Scientist: The starting design is an antibody Fv against an excisionase family DNA binding protein from Microbacterium.

The target sequence is MTNTSTGKANADERRLLTPAEVAAKLGVTENALAIWRYYRRGPNFFKLGRAVRYDALEVEQFKEDNAQICRHDIRNLRRR

The starting binder is VH: QVQLQQPGADLVRPGVSVKLSCKASGYTFTDHAMNWVKQRPGQGLEWIGMIIILIDIIRLSQKFKDKATLTVDKSSSTAYMQLSSPTSEDSAVYYCARDKKGKAALDYWGQGTLVTVSA VL: DIVLTQSPASLTVSLGQRATISCRASKSLFFFGIIDLEWYQQKPGQPPKLLIYRVSNLESGIPARFSGSGSRTDFTLTINPVEADDVATYYCQQNYNFIGTFGGGTKLEIK

Folding the sequences together gives this model.
Amino acid sequence: MTNTSTGKANADERRLLTPAEVAAKLGVTENALAIWRYYRRGPNFFKLGRAVRYDALEVEQFKEDNAQICRHDIRNLRRR
Amino acid sequence: QVQLQQPGADLVRPGVSVKLSCKASGYTFTDHAMNWVKQRPGQGLEWIGMIIILIDIIRLSQKFKDKATLTVDKSSSTAYMQLSSPTSEDSAVYYCARDKKGKAALDYWGQGTLVTVSA
Amino acid sequence: DIVLTQSPASLTVSLGQRATISCRASKSLFFFGIIDLEWYQQKPGQPPKLLIYRVSNLESGIPARFSGSGSRTDFTLTINPVEADDVATYYCQQNYNFIGTFGGGTKLEIK
Repeated sequence: MTNTSTGKANADERRLLTPAEVAAKLGVTENALAIWRYYRRGPNFFKLGRAVRYDALEVEQFKEDNAQICRHDIRNLRRR
Repeated sequence: QVQLQQPGADLVRPGVSVKLSCKASGYTFTDHAMNWVKQRPGQGLEWIGMIIILIDIIRLSQKFKDKATLTVDKSSSTAYMQLSSPTSEDSAVYYCARDKKGKAALDYWGQGTLVTVSA
Repeated sequence: DIVLTQSPASLTVSLGQRATISCRASKSLFFFGIIDLEWYQQKPGQPPKLLIYRVSNLESGIPARFSGSGSRTDFTLTINPVEADDVATYYCQQNYNFIGTFGGGTKLEIK
């Protein structure tokens, strides 16, 4: 997803992401994200009706703020 | 008032699966994860796992991954843990315990079921 | 798996004295801004009872003579002053990334 150097790609950086998209971006499962939402951990999220959405910029900020969390620790949720 | 009701004892033959029950009352069942804890006689506590009832997600200790199965019946506010292929090492008291809403701490516990696996 | 090592395994104190129980984790328990480290009291024939949650928060109905402290890997339960009703086994528990483990327990006795 790195070949979007056009002006249209810049608009996509501010869109709302699905849990599946966030899971892929963070390298975790959707179940891990659901657990984090339940316990009020992880990236901020919105509910639009029954749908869960994340602000793409807040997800990126979350990654930067939590860079010391290695994929190995996050991946343990994926196997359990 | 919050109560978690467990049968006091269960006598089990080796290899015959057993399903332990934990009936909750006095609170909204789906607002709290249900945890299961093992304690062998004279030994410490072992966390088995939990079911996060609201989102239907299970977390298990690696040690119990192939031993324990966690389920619930929301209509009766009852949590279950099934032990597969019991051996004498499974003889223990098994507690159910609920978490504090949105926190991992276990604020209410059942009285435990003593499981005895006959030799 | 995170190992919690409690020390001492048993502790004998006089009434009115301070009891200090240590819990050490095999790795930092800091997970996205929170440490889920709890303390439980268990008397023979009874289920465990929650004393302290998230390191230092006193559970409702627990006397103020119980307190918890610590950071990342090193945690302490303090009972001051010790009363006769405190004869029990004490356990720490962690829930880092929502997989729990218990410490081995510390038995408190009154001399």

How does it sit?

Colleague: Every structure and outcome here is a model's prediction, unverified by measurement. H: and L: mark the binder's heavy and light chains, each numbered sequentially; unprefixed residues are the target's.

CDR-H2 lays H:M50, H:I52, H:L54, H:I55, H:I57 and H:R59 over a helical patch of N31, A34, I35, Y38 and Y39. H:D31 makes a backbone hydrogen bond with Y38, and H:D99 hydrogen-bonds to Y39. The light chain surrounds R41, in the adjoining loop: L:F32, L:I34 and L:F98 press against it, L:D36 forms a salt bridge, and the similarly charged L:R54 lies nearby.

Scientist: Does H:G102R, in CDR-H3, reduce the binder's hold on the target?

Colleague: No, the predicted hold becomes firmer. Glycine only grazes Y39, whereas arginine lies against R40. Both are positive, but the added packing presumably outweighs the repulsion. This becomes the reference, the best design so far, on which further mutations are made.

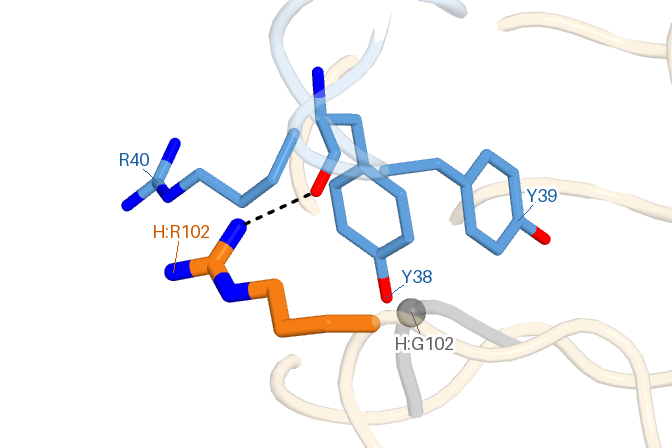
H:G102R beside Y38, Y39 and R40, with the old side chain gray, the new one orange and target residues blue. Throughout, dashed lines are the polar contacts of just the one model drawn; the discussion ignores those that don't recur across predictions.

Scientist: Assess whether H:R102K with L:I34T damages binding.

Colleague: It doesn't; predicted binding is stable, and the reference stays. Lysine trades R40 for packing on Y38, threonine in CDR-L1 still touches R41, and L:F31 picks up I69. The new contacts may simply balance the old.

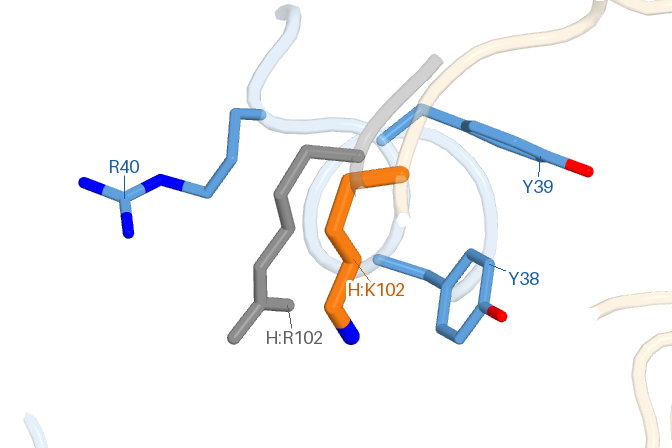
H:R102K with Y38, Y39 and R40.

Scientist: Tell me whether H:R59F with H:R102Y leaves predicted binding better or worse.

Colleague: Far worse, by prediction. Phenylalanine touches I35 as arginine did, and tyrosine packs on R40 and adds a hydrogen bond. Elsewhere, H:A33 gains a backbone hydrogen bond with Y38, while L:F31 and L:N97 lose contact with W36. These shifts don't explain so large a drop, and this round cannot separate the mutations.

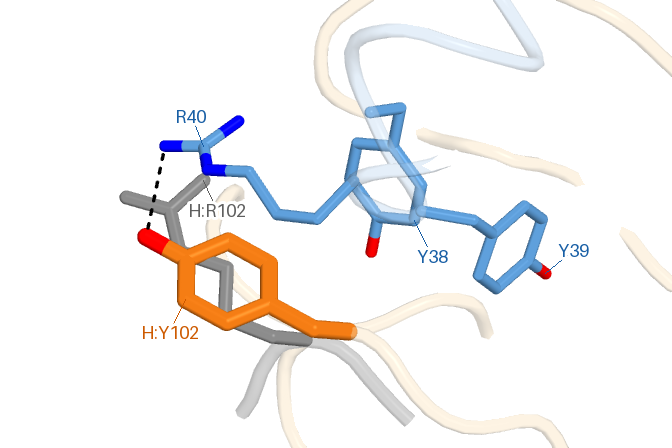
H:R102Y with Y38, Y39 and R40.

Scientist: Would H:I52F with H:A104R be expected to raise or lower binding?

Colleague: Lower it sharply, most likely. In the reference, H:I52 sits against I35 and Y38, and H:A104 in CDR-H3 brushes Y39. The variant has no reliable placement, so its contacts are unknown. A ring could crowd the helix, or arginine could be too long and charged for the space beside Y39.

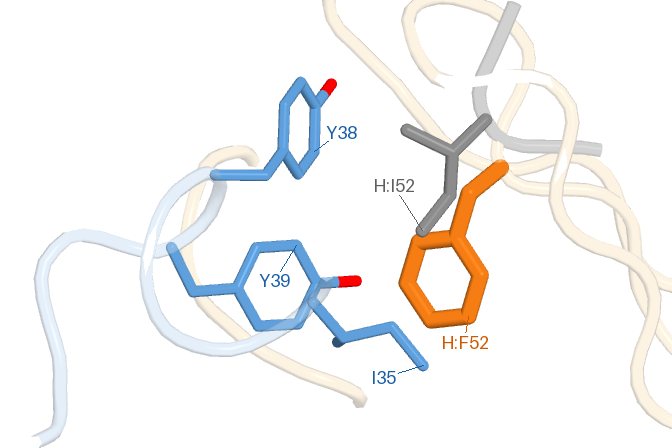
H:I52F with I35, Y38 and Y39.

Scientist: Should H:D99M with L:F98M be considered a gain-of-binding variant?

Colleague: No, it is predicted to lose heavily, and again the model cannot place it with confidence. Methionine lacks the carboxylate with which H:D99 bonds to Y39, and the flat ring that L:F98 in CDR-L3 sets against I35, Y39 and R41. Either loss could be responsible.

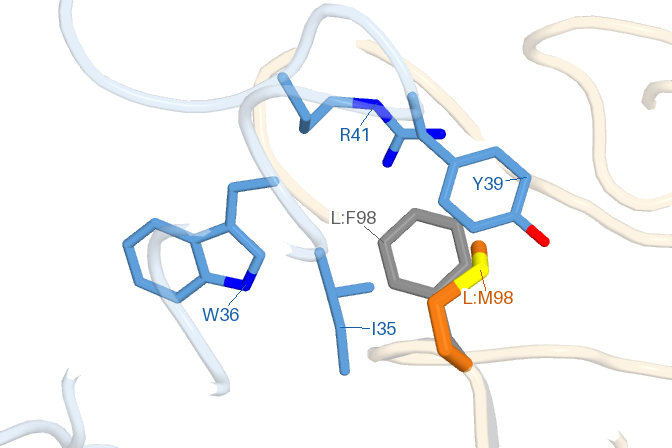
L:F98M with I35, W36, Y39 and R41, the variant laid onto the earlier design's pose.

Scientist: Does H:R102S with L:R54F reduce the hold?

Colleague: Yes, the predicted hold is reduced. Serine gives up the packing on R40. Phenylalanine in CDR-L2 removes a positive charge near R41 but hardly reaches that residue. The W36 contacts of L:F31 and L:N97 also go. Lost reach at H:102 is a plausible cause, though it isn't isolated.

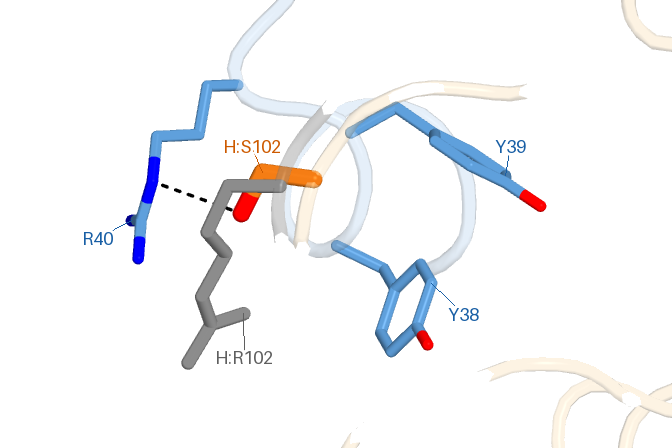
H:R102S with Y38, Y39 and R40.

Scientist: Assess whether L:D36E, in CDR-L1, damages binding.

Colleague: It doesn't; computed binding holds steady. Both acids form the salt bridge with R41, whose flexible side chain probably accommodates the extra length. The reference keeps aspartate.

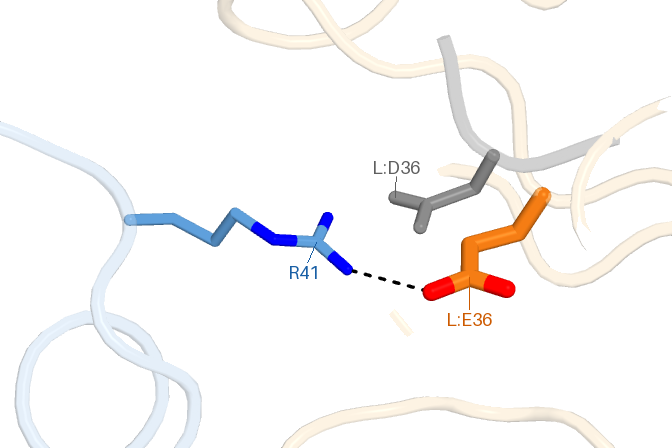
L:D36E with R41.

Scientist: Is modelled binding better or worse with L:F32L and L:I34T?

Colleague: Neither; it looks about equal in the model, so neither is kept. Leucine retains W36, R41 and F62 but loses the ring's reach to N66 and I69. Threonine swaps packing on R41 for a hydrogen bond, and L:N97 loses its bond to W36.

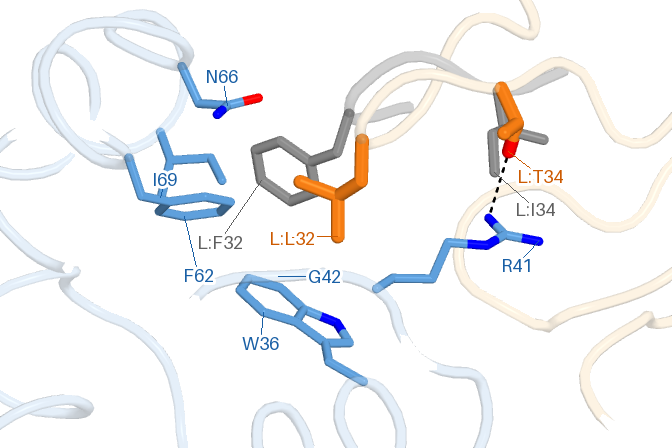
L:F32L and L:I34T with W36, R41, G42, F62, N66 and I69.

Scientist: Relative to the reference, would H:I55Y be predicted to raise or lower binding?

Colleague: Lower it, most likely. Tyrosine touches A34 and Y38 just as isoleucine does, and H:A33 even gains a backbone hydrogen bond with Y38, so the contacts don't account for the loss. Perhaps a compact aliphatic side chain fits this helical face better than a large ring.

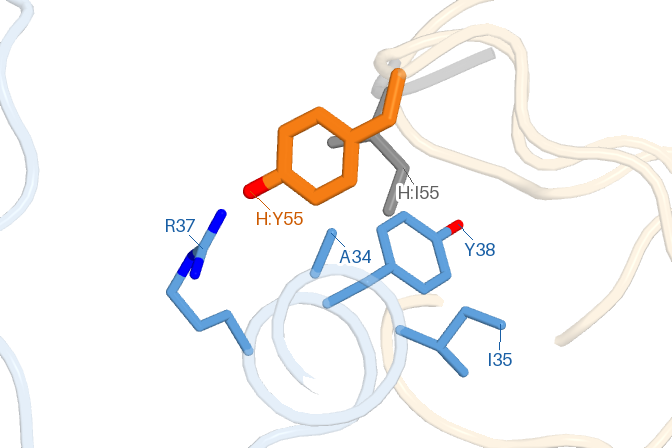
H:I55Y with A34, I35, R37 and Y38.

Scientist: Does H:R59E with H:K103W count as a gain of binding?

Colleague: No, it is predicted to be neutral and isn't retained. Glutamate still packs on I35, suggesting that the side chain's carbon stem matters more than its charge. In CDR-H3, lysine barely meets Y39, whereas tryptophan rests against R41, and L:R54 is no longer near R41. That looks favorable but brings no net benefit.

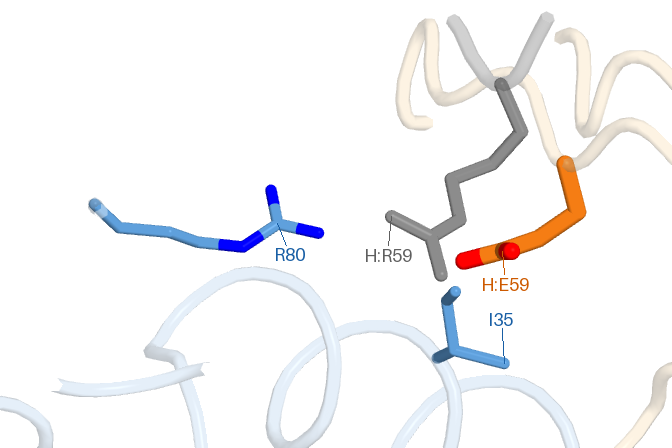
H:R59E with I35 and R80.

Scientist: Does L:F32L alone loosen the hold?

Colleague: No, the modelled hold is essentially unaffected, and the reference stands. Leucine again keeps W36, R41 and F62 while giving up N66 and I69. L:N97 loses its bond to W36, and H:A33 gains one with Y38. The ring's outer contacts appear dispensable.

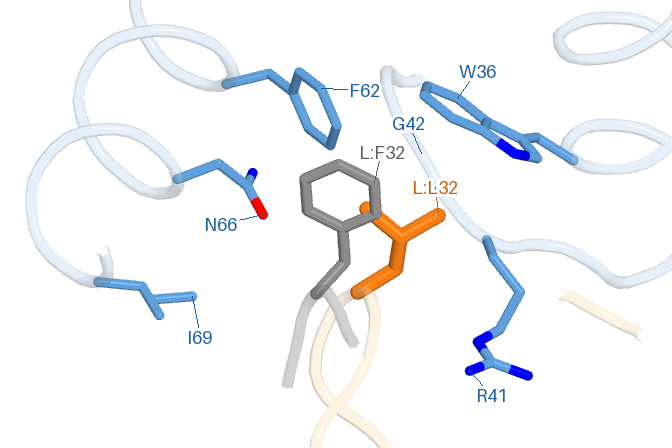
L:F32L with W36, R41, G42, F62, N66 and I69.

Scientist: Assess whether H:A104L with L:F32L damages binding.

Colleague: It doesn't; predicted binding improves, and both mutations enter the reference. Where alanine only skims Y39, leucine packs against it, while L:L32 behaves as before. Since L:F32L alone is neutral, the gain probably comes from H:L104 filling space beside the tyrosine ring. It comes despite L:F31 and L:N97 losing W36, so those contacts seem inessential.

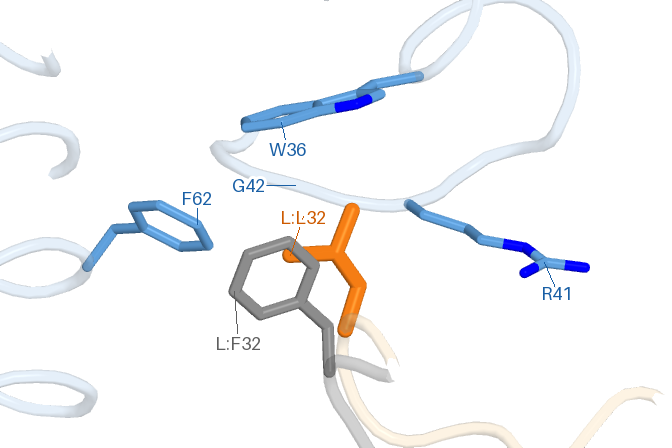
L:F32L with W36, R41, G42 and F62, the old binder laid onto the new pose.

Scientist: Tell me whether H:I58V leaves computed binding better or worse than this reference.

Colleague: Neither; predicted binding is about equal. Although this CDR-H2 position lies between two contact residues, neither side chain touches the target consistently. Isoleucine stays.

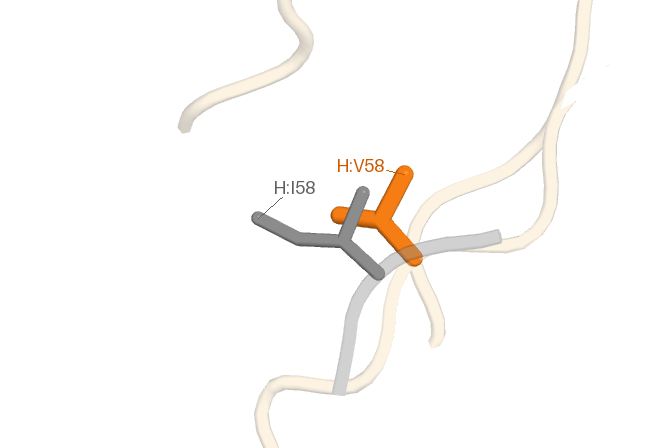
H:I58V, with no target residue close enough to draw.

Scientist: Would H:D99E be expected to raise or lower binding?

Colleague: It would likely leave binding unchanged, so aspartate stays. Glutamate preserves the hydrogen bond to Y39 and adds some packing on it. Either acid seems able to serve the tyrosine.

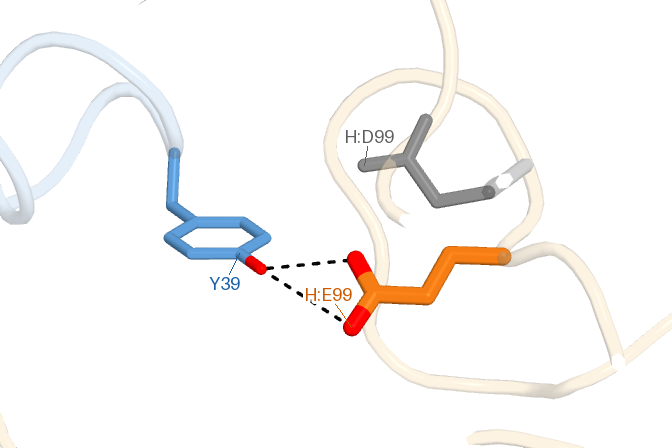
H:D99E with Y39.

Scientist: Should H:R102Y with L:F30L be considered a gain-of-binding variant?

Colleague: No, predicted binding is neutral, and the reference stands. Tyrosine packs on R40 and replaces the charge repulsion with a hydrogen bond, while L:L32 loses touch with R41. L:30 in CDR-L1 makes no stable contact either way. Tyrosine's tolerance here points to H:R59F, or that particular pairing, as the cause of the earlier drop, though the backgrounds differ.

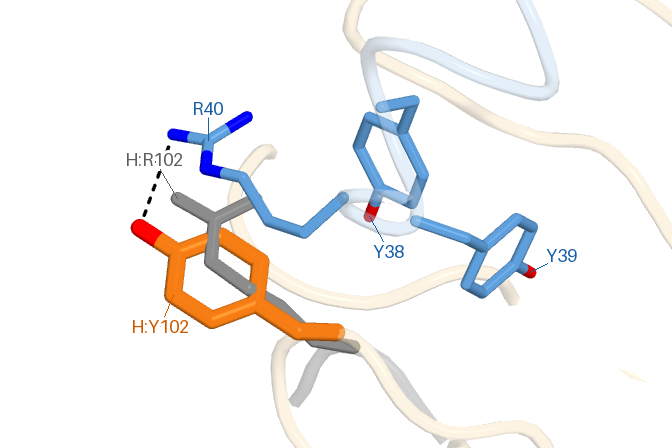
H:R102Y with Y38, Y39 and R40.

Scientist: Which design is best overall?

Colleague: The one carrying H:G102R, H:A104L and L:F32L. It is predicted to bind far better than the start, with moderate confidence in the interface.

Its sequence is VH: QVQLQQPGADLVRPGVSVKLSCKASGYTFTDHAMNWVKQRPGQGLEWIGMIIILIDIIRLSQKFKDKATLTVDKSSSTAYMQLSSPTSEDSAVYYCARDKKRKLALDYWGQGTLVTVSA VL: DIVLTQSPASLTVSLGQRATISCRASKSLFFLGIIDLEWYQQKPGQPPKLLIYRVSNLESGIPARFSGSGSRTDFTLTINPVEADDVATYYCQQNYNFIGTFGGGTKLEIK

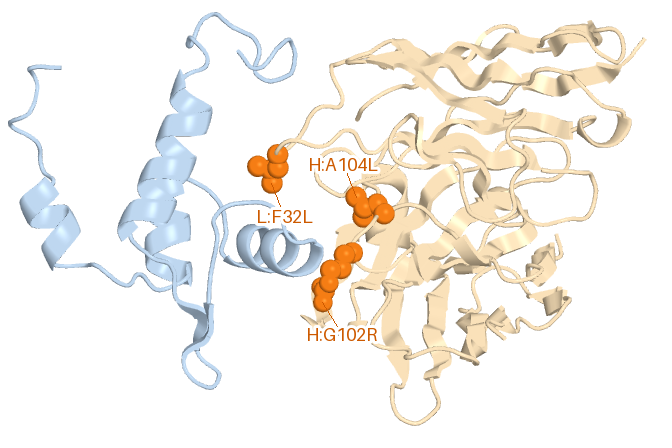
The final complex, target pale blue and binder pale orange, with side chains that differ from the start as orange spheres.

Scientist: What does this target want from a binder?

Colleague: The predictions favor hydrophobic cover for I35, Y38 and Y39, with aliphatic residues at H:52, H:55 and H:57, leucine at H:104 and the ring of L:F98. They favor a large side chain at H:102: arginine reaching R40 helps, and lysine and tyrosine appear tolerated. Either acid serves at H:99 for Y39 and at L:36 for R41, and leucine suffices at L:32 against W36 and F62.

They disfavor aromatic replacements in CDR-H2, most clearly at H:55 and possibly at H:52 and H:59. Arginine at H:104, serine at H:102, phenylalanine at L:54 and methionine at H:99 or L:98 also warrant caution, though each appears only in a losing pair.